Our target was a bacterial transcriptional regulator of the ArsR family, with this sequence: MNSFADHMAEHRRLKMLHVLLSSNGYTTNTHALNGMTARLGYPVEMDRTRTDVAWLAEQGLVAVEDVAGLQIVTLTERGQDAANGLAQVPGVARPRAGEV

The starting binder was a nanobody, with this sequence: QVQLQESGGGLVQAGGSLRLSCTTSGFISSNSFISWFRQAPGEEREFVGEIFAFLNFTRYADSVKGRFTISRDNAKNTFYLQMNSLKTEDTAVYYCARTGANTTPVYFSEDYVPWGQGTQVTVSS

The predicted pose of the binder on its target:
């Protein structure tokens, strides 16, 4: 399952983890996550971002909480490891040297 | 809050190189881009390139791609714009700005606040 779409999704997910890693408390909302990830080279619609967040949560890389109708996403310790290249998670690209 | 100061401008001959600095007065928020812009006389301010402060992710306007490189000094609150193979068209006042998680295009927005004083780059033929 290494189609071009799968490859793009793996890199997009890594950038989402990097945005979270760079955020105060490793936490941000899905709208900010979508906007920052787009500026990092991976623009997608909000539905795709929500699907990626759900997928990352299923992998134990993020936690999701609804607060007053806003989806809040927080990086877990395992998510931090994946973002830093200390854990390999199928479906998430590996960070390159110097990326973190 | 965070204030930015540009320096390193000057007069240089075409084909030459120059390195600009962008020094921050405060702590850079992790969710920030440091973006370079330039403005020639009678022109609108245009995007040159940017770096995501947390990662070493950079991107550049097509007009400077391959000639300009943005970097940061991890030990200091300083970001650099290395300009190589300079052309007379690169003559402008150069500015750096901090930008956050903004969903609007940043290339033409006055949302880059605060602006620094800028530093003049003059490329002579």
């Amino acid at each position: 399952m290494n189609s071009f779409a799968d490859h793009m999704a793996e890199h997009r997910r890594l950038k989402m983890l990097h945005v979270l890693l760079s955020s105060n408390g490793y936490t941000t909302n899905t709208h900010a996550l979508n906007g920052m990830t787009a500026r990092l080279g991976y623009p997608v619609e909000m539905d795709r971002t929500r699907t990626d967040v759900a997928w990352l949560a299923e992998q134990g890389l993020v936690a999701v909480e609804d607060v007053a109708g806003l989806q809040i996403v927080t990086l877990t310790e395992r998510g931090q490891d994946a973002a830093n290249g200390l854990a390999q998670v199928p479906g998430v690209a590996r960070p390159r040297a110097g990326e973190v | 809050q965070v204030q930015l100061q540009e320096s390193g401008g000057g007069l240089v001959q075409a084909g030459g190189s120059l390195r600009l600095s962008c020094t921050t007065s405060g702590f850079i928020s992790s969710n920030s881009f440091i973006s370079w812009f330039r403005q020639a006389p009678g022109e609108e301010r245009e995007f040159v390139g940017e770096i995501f402060a947390f990662l070493n992710f950079t991107r550049y306007a097509d007009s400077v791609k391959g000639r300009f490189t943005i970097s940061r000094d991890n030990a200091k609150n300083t970001f650099y714009l290395q300009m190589n193979s300079l052309k007379t068209e690169d003559t402008a006042v150069y500015y750096c700005a901090r930008t956050g998680a903004n969903t609007t295009p940043v290339y033409f927005s006055e949302d880059y606040v605060p602006w620094g004083q800028g530093t003049q780059v003059t490329v002579s033929s």

The site lay mainly on two helical stretches of the target. With each chain numbered sequentially, the binder's Phe33 in CDR1 and Phe52 and Phe57 in CDR2 gathered around target Met36 and Leu40. Beside them, target Arg39 formed a salt bridge with binder Glu50 and hydrogen bonds with CDR3. On the other stretch, binder Phe54 rested against target Leu21 and Ser22, and binder Leu55 against target Lys15 and His18.

All structures, and all verdicts on whether binding rose, fell or held, came from computation rather than experiment. Each trial made replacements in the best binder so far, the baseline, and was compared with it.

Trial 1 put asparagine in place of Ser30 and glutamate in place of Asn31 in CDR1, with aspartate in place of Phe57 in CDR2. Predicted affinity decreased. The original CDR1 residues had only grazed the target, whereas Phe57 had covered target Leu40, a poor partner for a carboxylate. The variant could not be placed reliably, so here, as in any such case, the explanation was an inference from the old contacts.

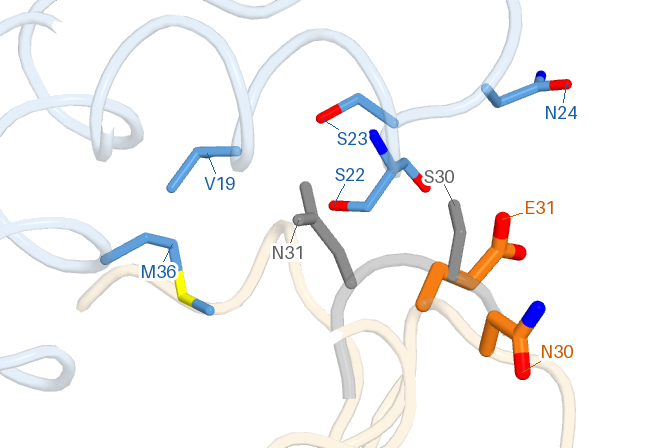
Glutamate in place of Asn31 and asparagine in place of Ser30 near target Ser22, with old side chains gray, new ones orange and target residues blue. Dashes in these pictures mark polar contacts in a single prediction; a bond that most other predictions lack is treated as absent in the text.

Trial 2 tried lysine in place of Ser30 in CDR1 and glycine in place of Thr104 in CDR3. The modelled interface improved, and both entered the baseline. Where serine had brushed target Ser22, the longer lysine lay against it, while position 104 had no lasting contact before or after. Lysine's reach may have helped, but so may a more flexible CDR3.

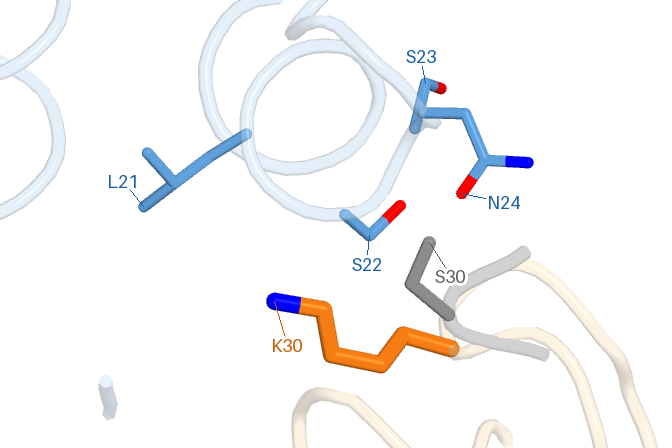
Lysine in place of Ser30, near target Leu21, Ser22 and Ser23.

Trial 3 combined aspartate in place of Phe54 and lysine in place of Leu55 with, in CDR3, leucine in place of Ala101 and isoleucine in place of Val106. Predicted affinity decreased sharply, and no dependable pose emerged. Ala101 had no stable contact in this baseline, and Val106 had touched target Leu70. The likelier trouble was in CDR2, where hydrophobic packing residues became charged, bringing a lysine near target Lys15.

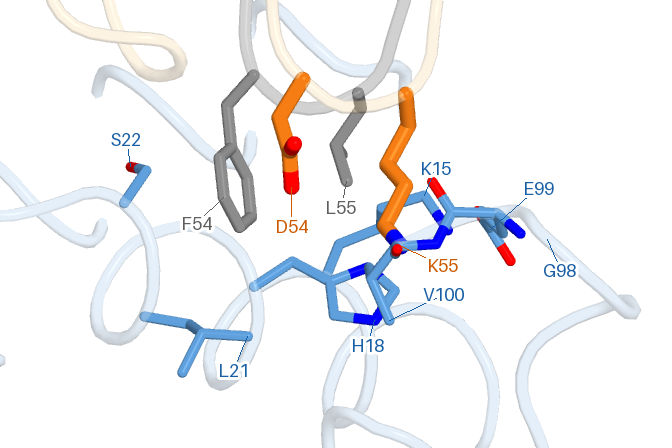
Lysine in place of Leu55 and aspartate in place of Phe54, overlaid on the baseline pose near target Lys15 and Leu21.

Trial 4 put serine back in place of Lys30, with tryptophan in place of Phe33, aspartate in place of Glu50 and serine in place of Leu55. The modelled interface deteriorated badly, leaving the binder's position uncertain. Aspartate kept the charge but may have been too short to reach target Arg39, and tryptophan may have crowded the space by target Met36 and Leu40.

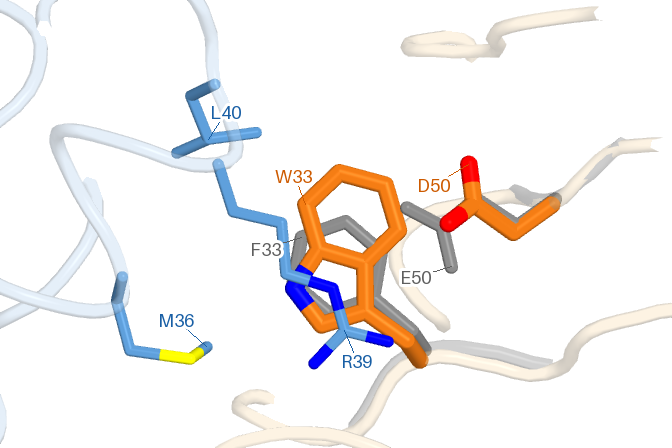
Tryptophan in place of Phe33 and aspartate in place of Glu50, overlaid on the baseline pose near target Met36, Arg39 and Leu40.

Trial 5 brought histidine in place of Asn31, glutamate in place of Phe33, leucine in place of Phe57 and methionine in place of Ala101. There was a large decrease in predicted affinity, with no trustworthy pose. Asn31 had leaned on target Ser22, and both phenylalanines on target Leu40. Removing those rings probably cost more than glutamate could recover from nearby target Arg39.

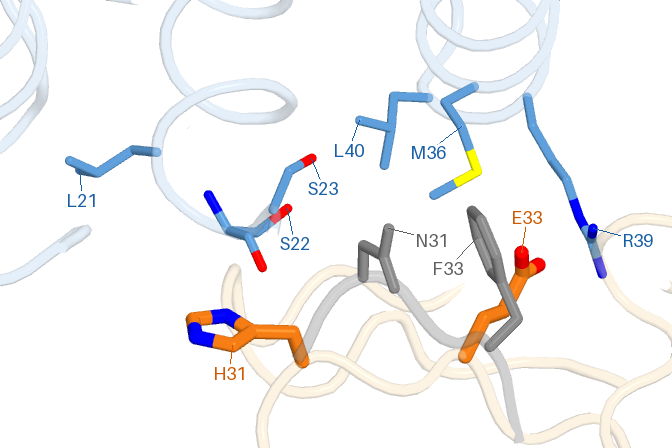
Histidine in place of Asn31 and glutamate in place of Phe33, overlaid on the baseline pose near target Ser22 and Met36.

Trial 6 used leucine in place of Asn31, tryptophan in place of Phe33 and arginine in place of Leu55. The modelled interface deteriorated severely, and its geometry became unclear. Arginine brought positive charge to where leucine had lain against target Lys15 and His18. Repulsion was plausible, though inseparable from the effects of the CDR1 replacements.

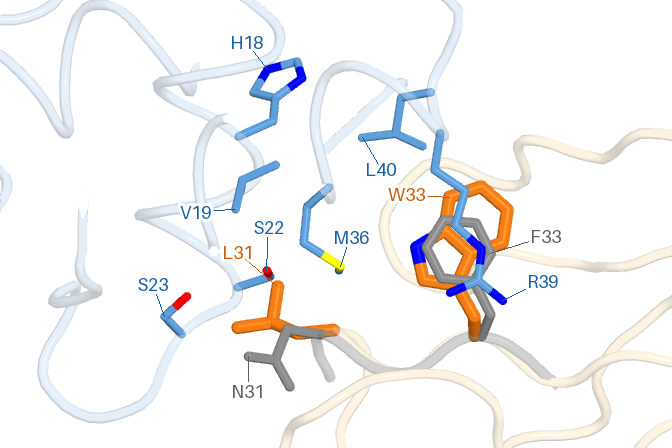
Tryptophan in place of Phe33 and leucine in place of Asn31, overlaid on the baseline pose near target Ser22 and Met36.

Trial 7 stayed within CDR2, with isoleucine in place of Phe54 and proline in place of Leu55. Predicted affinity decreased steeply, with no convincing placement. Staying nonpolar was evidently not enough. Isoleucine lacked the flat ring that had met target Leu21 and Ser22, and proline may have bent the loop away from target Lys15 and His18.

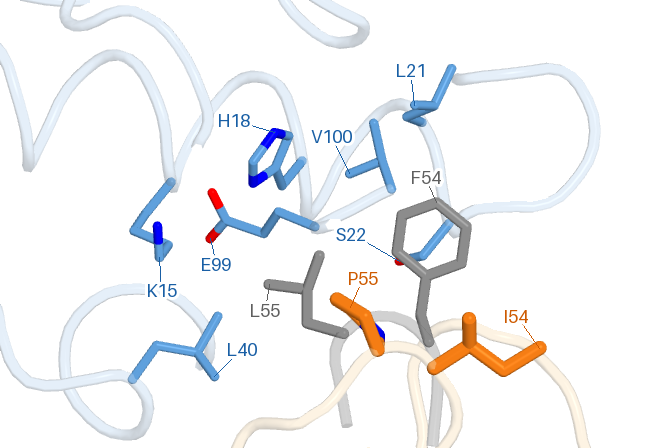
Proline in place of Leu55 and isoleucine in place of Phe54, overlaid on the baseline pose near target His18 and Leu21.

Trial 8 put glycine in place of both Asn102 and Tyr107 in CDR3. Predicted affinity was about unchanged, and the baseline stayed. Asn102 had hydrogen-bonded to target Thr28, while Tyr107 had no regular partner, and neither glycine found one. That bond therefore seemed dispensable, unless added flexibility offset its loss.

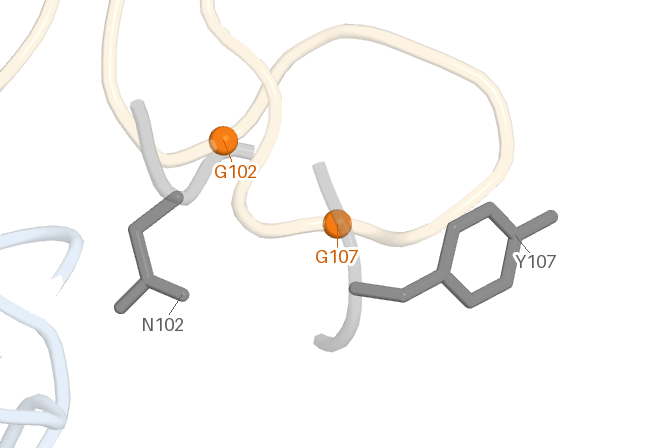
Glycine in place of Asn102 and Tyr107, with the old binder overlaid on the new pose and no target residue near enough to draw.

Trial 9 introduced asparagine in place of Leu55, glycine in place of Ala101 and asparagine in place of Val106. The modelled interface deteriorated, and the pose was doubtful. Leucine had packed against target Lys15 and His18, and valine against target Leu70. Amides are costlier to withdraw from water, which may have made them poor substitutes.

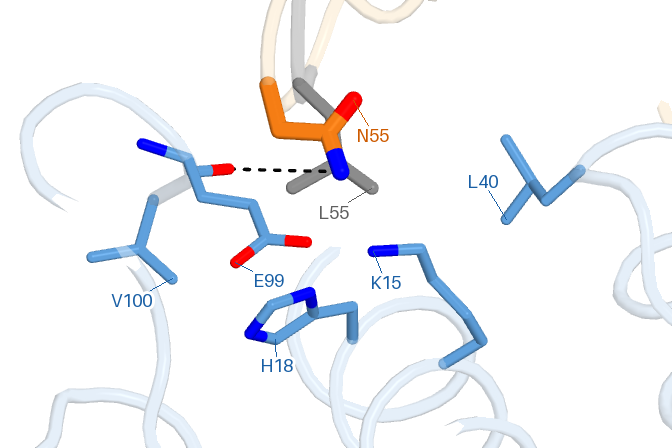
Asparagine in place of Leu55, near target Lys15 and His18.

Trial 10 paired threonine in place of Leu55 with serine in place of Asn102. Predicted affinity decreased greatly, and the new contacts could not be established. Since Asn102's bond to target Thr28 had already been given up without evident cost, suspicion fell on threonine, shorter and more polar than the leucine beside target His18.

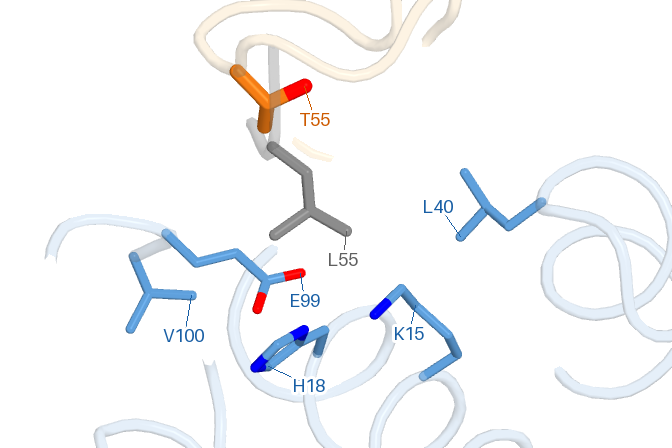
Threonine in place of Leu55, overlaid on the baseline pose near target Lys15 and His18.

Trial 11 had valine in place of Phe52 and, in CDR3, aspartate in place of Thr99, methionine in place of Ala101 and threonine in place of Asn102. The modelled interface deteriorated markedly, without a settled pose. Valine probably covered less of target Met36 and Leu40 than the ring had. Aspartate might have suited target Arg39, threonine's hydrogen-bond partner, but did not rescue the combination.

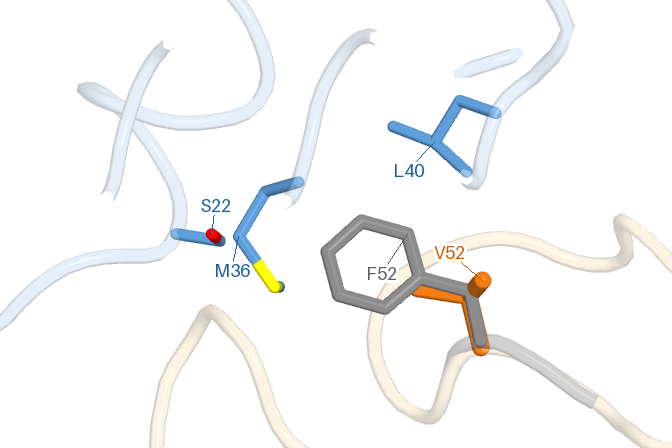
Valine in place of Phe52, overlaid on the baseline pose near target Met36 and Leu40.

Trial 12 set tyrosine in place of Asn31 and threonine in place of Phe54. A large decrease in predicted affinity followed, with no reliable arrangement of the chains. Both original residues had pressed against target Ser22. Tyrosine may have crowded that spot, while threonine may have left target Leu21 uncovered.

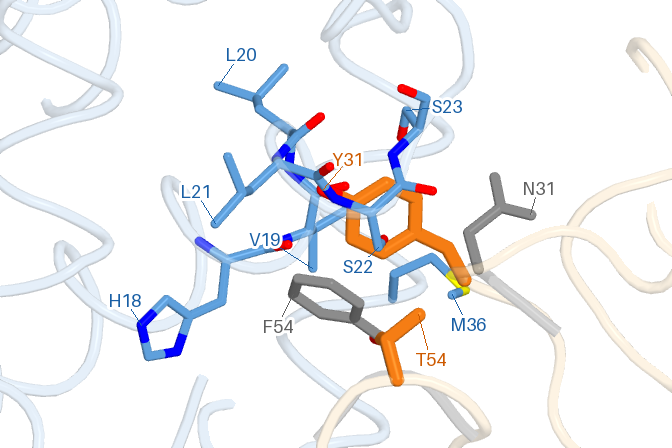
Tyrosine in place of Asn31 and threonine in place of Phe54, overlaid on the baseline pose near target Leu21 and Ser22.

Trial 13 tested tryptophan in place of Phe33, glutamine in place of Glu50, histidine in place of Phe54 and tyrosine in place of Glu110. The modelled interface deteriorated drastically, and docking was ambiguous. Glu110 in CDR3 had no persistent contact to lose. Neutral glutamine, however, could not keep the salt bridge to target Arg39, and the altered rings may have fitted the helices less well.

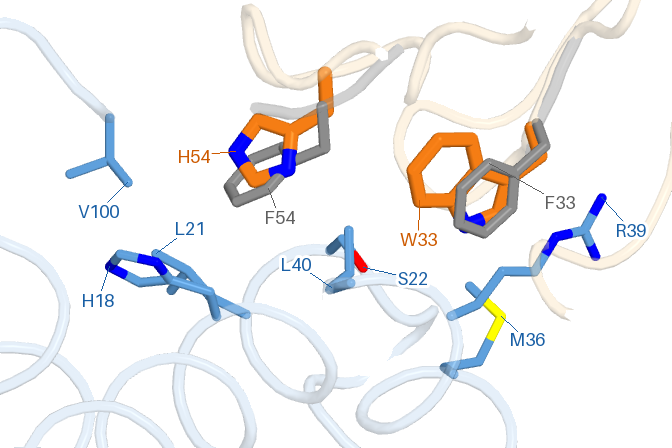
Tryptophan in place of Phe33 and histidine in place of Phe54, overlaid on the baseline pose near target Leu21 and Met36.

Trial 14 changed CDR3, with serine in place of Thr99, glycine in place of both Ala101 and Asn102, and alanine in place of Ser109. Predicted affinity increased, and all four were carried forward. Serine preserved the hydrogen bond to target Arg39. Neither glycine held a contact, so the bond to target Thr28 disappeared. Position 109, previously unengaged, now packed against target Met36 and bonded to target Arg39 through its backbone. Smaller side chains may have let the loop settle closer, although no single replacement could be credited.

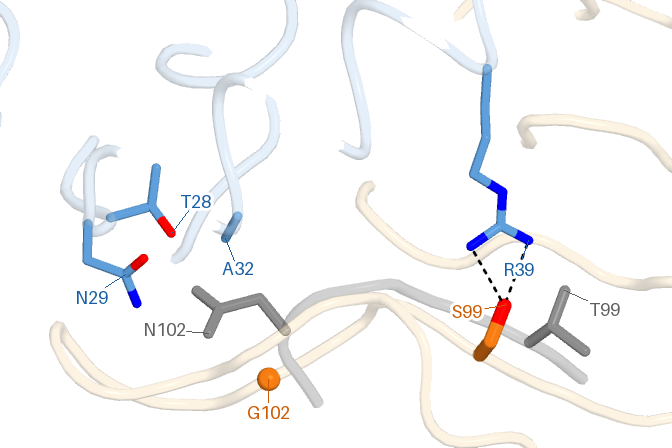
Glycine in place of Asn102 and serine in place of Thr99, near target Thr28 and Arg39.

Trial 15 placed lysine in place of Ser99 and glutamate in place of Tyr112, both in CDR3. Predicted affinity decreased sharply, and no clear pose remained. Serine had hydrogen-bonded to target Arg39, which tyrosine had lightly touched. A long, positive lysine may have crowded and repelled that arginine, outweighing any attraction from glutamate.

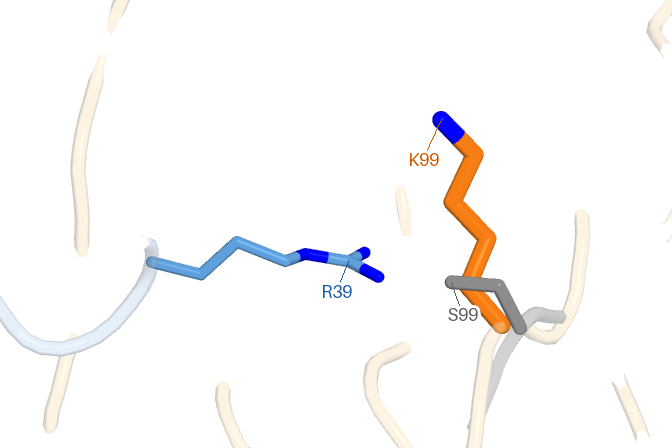
Lysine in place of Ser99, overlaid on the baseline pose near target Arg39.

Trial 16 tried aspartate in place of Leu55 and glycine in place of both Thr103 and Phe108. The modelled interface deteriorated greatly. Yet aspartate formed a salt bridge with target Lys15, and binder Phe54 gained contact with target His18. In CDR3, position 103 merely traded a glancing contact with target Asn24 for one with Thr28, but position 108 lost its packing against target His31. The new charge pair apparently could not make up for the missing leucine and phenylalanine.

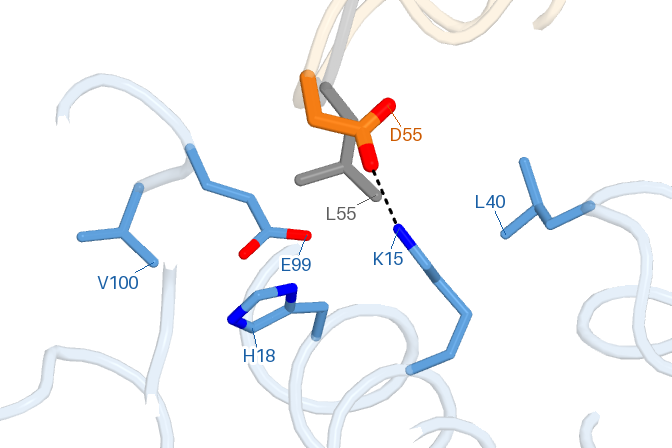
Aspartate in place of Leu55, near target Lys15 and His18.

Trial 17 used valine in place of Ala53 in CDR2 and glycine in place of both Thr103 and Tyr107. The modelled interface improved, making this the baseline. The replaced residues' own contacts explained little. Position 53 stayed unengaged, and Gly103 only skimmed the target, as threonine had. Tyr107, which by now had a backbone hydrogen bond to target Asn29 and rested on target Ala32, gave way to faint contacts.

The gains appeared elsewhere. Binder Asn31 hydrogen-bonded to the backbone of target Ser22, binder Phe54 reached target Val100, and binder Gly102 bonded backbone to backbone with target Asn24. Added flexibility may have let CDR3 follow the surface better, though valine could also have contributed.

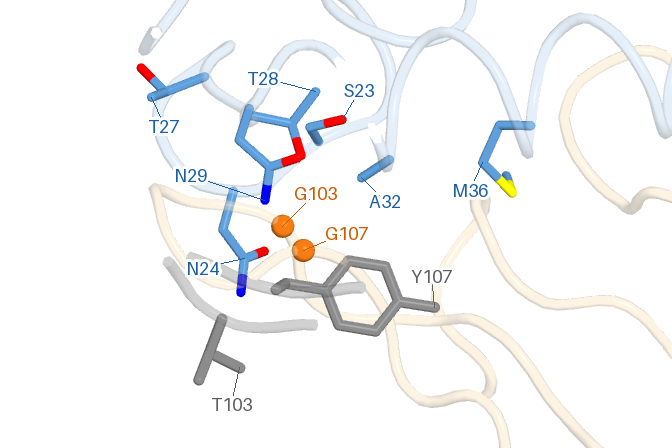
Glycine in place of Tyr107 and Thr103, near target Asn24, Thr28, Asn29 and Ala32.

Trial 18 put threonine in place of Gly102 and arginine in place of Phe108. Predicted affinity held roughly level, and neither was kept. Threonine lost the backbone bond to target Asn24 and only grazed target Gly35 and Met36. Phe108 had nestled among target Val19, Ser23, Thr28, Ala32 and Met36, whereas arginine found no stable partner. The pose shifted, and binder Asn31 and Gly104 lost their hydrogen bonds too. The contacts did not explain why this cost so little.

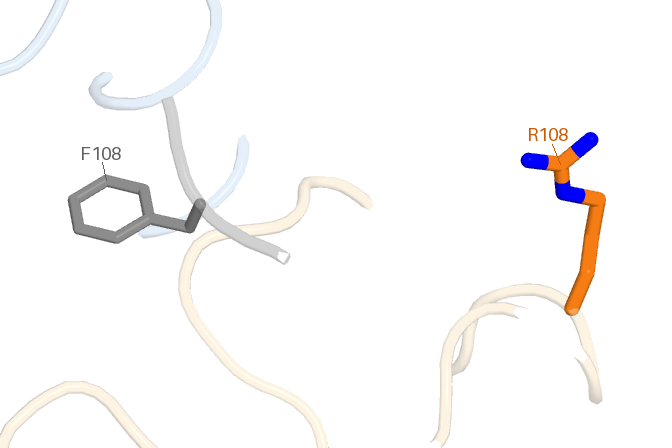
Arginine in place of Phe108, with the old binder overlaid on the new pose and no target residue near enough to draw.

The best design overall came from trial 17, with this sequence: QVQLQESGGGLVQAGGSLRLSCTTSGFISKNSFISWFRQAPGEEREFVGEIFVFLNFTRYADSVKGRFTISRDNAKNTFYLQMNSLKTEDTAVYYCARSGGGGGPVGFAEDYVPWGQGTQVTVSS

It carried Lys30, Val53, Ser99, Ala109 and new glycines at 101 through 104 and 107. Its predicted affinity was far above that of the start, although its interface was modelled with only moderate confidence.

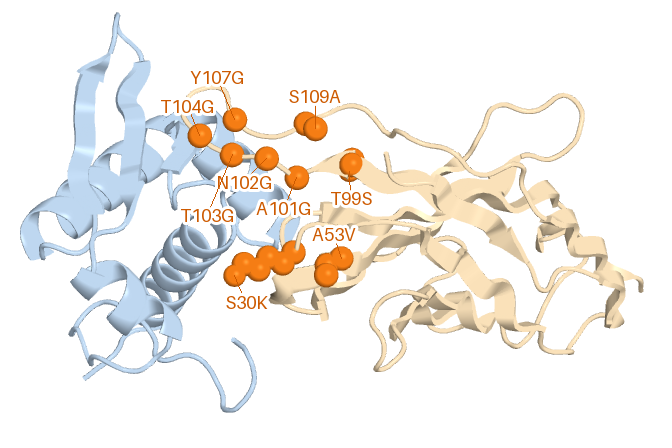
The whole final complex, with the target pale blue, the binder pale orange and side chains differing from the start as orange spheres.

So what did this target want? The predictions favored phenylalanines at binder positions 33, 52 and 57 around target Met36 and Leu40, with binder Phe54 and Leu55 along the helical stretch from target Lys15 to Ser22. Around target Arg39, they favored binder Glu50 and a small hydroxyl side chain at 99, joined in the final model by a hydrogen bond from binder Tyr112. They also favored a glycine-rich CDR3 whose backbone bonded to target Asn24, Thr27, Thr28 and Asn29. Binder Phe108 packed broadly but was not shown to be essential.

The predictions argued against charged or polar residues or proline at binder position 55, against exchanging the rings at 33, 52, 54 and 57, against shortening or neutralizing Glu50, and against charge at 99. Those replacements always came with others, so each warning remained an inference. Overall, the predictions favored keeping the hydrophobic contacts and the partners of target Arg39 while trimming side chains in CDR3.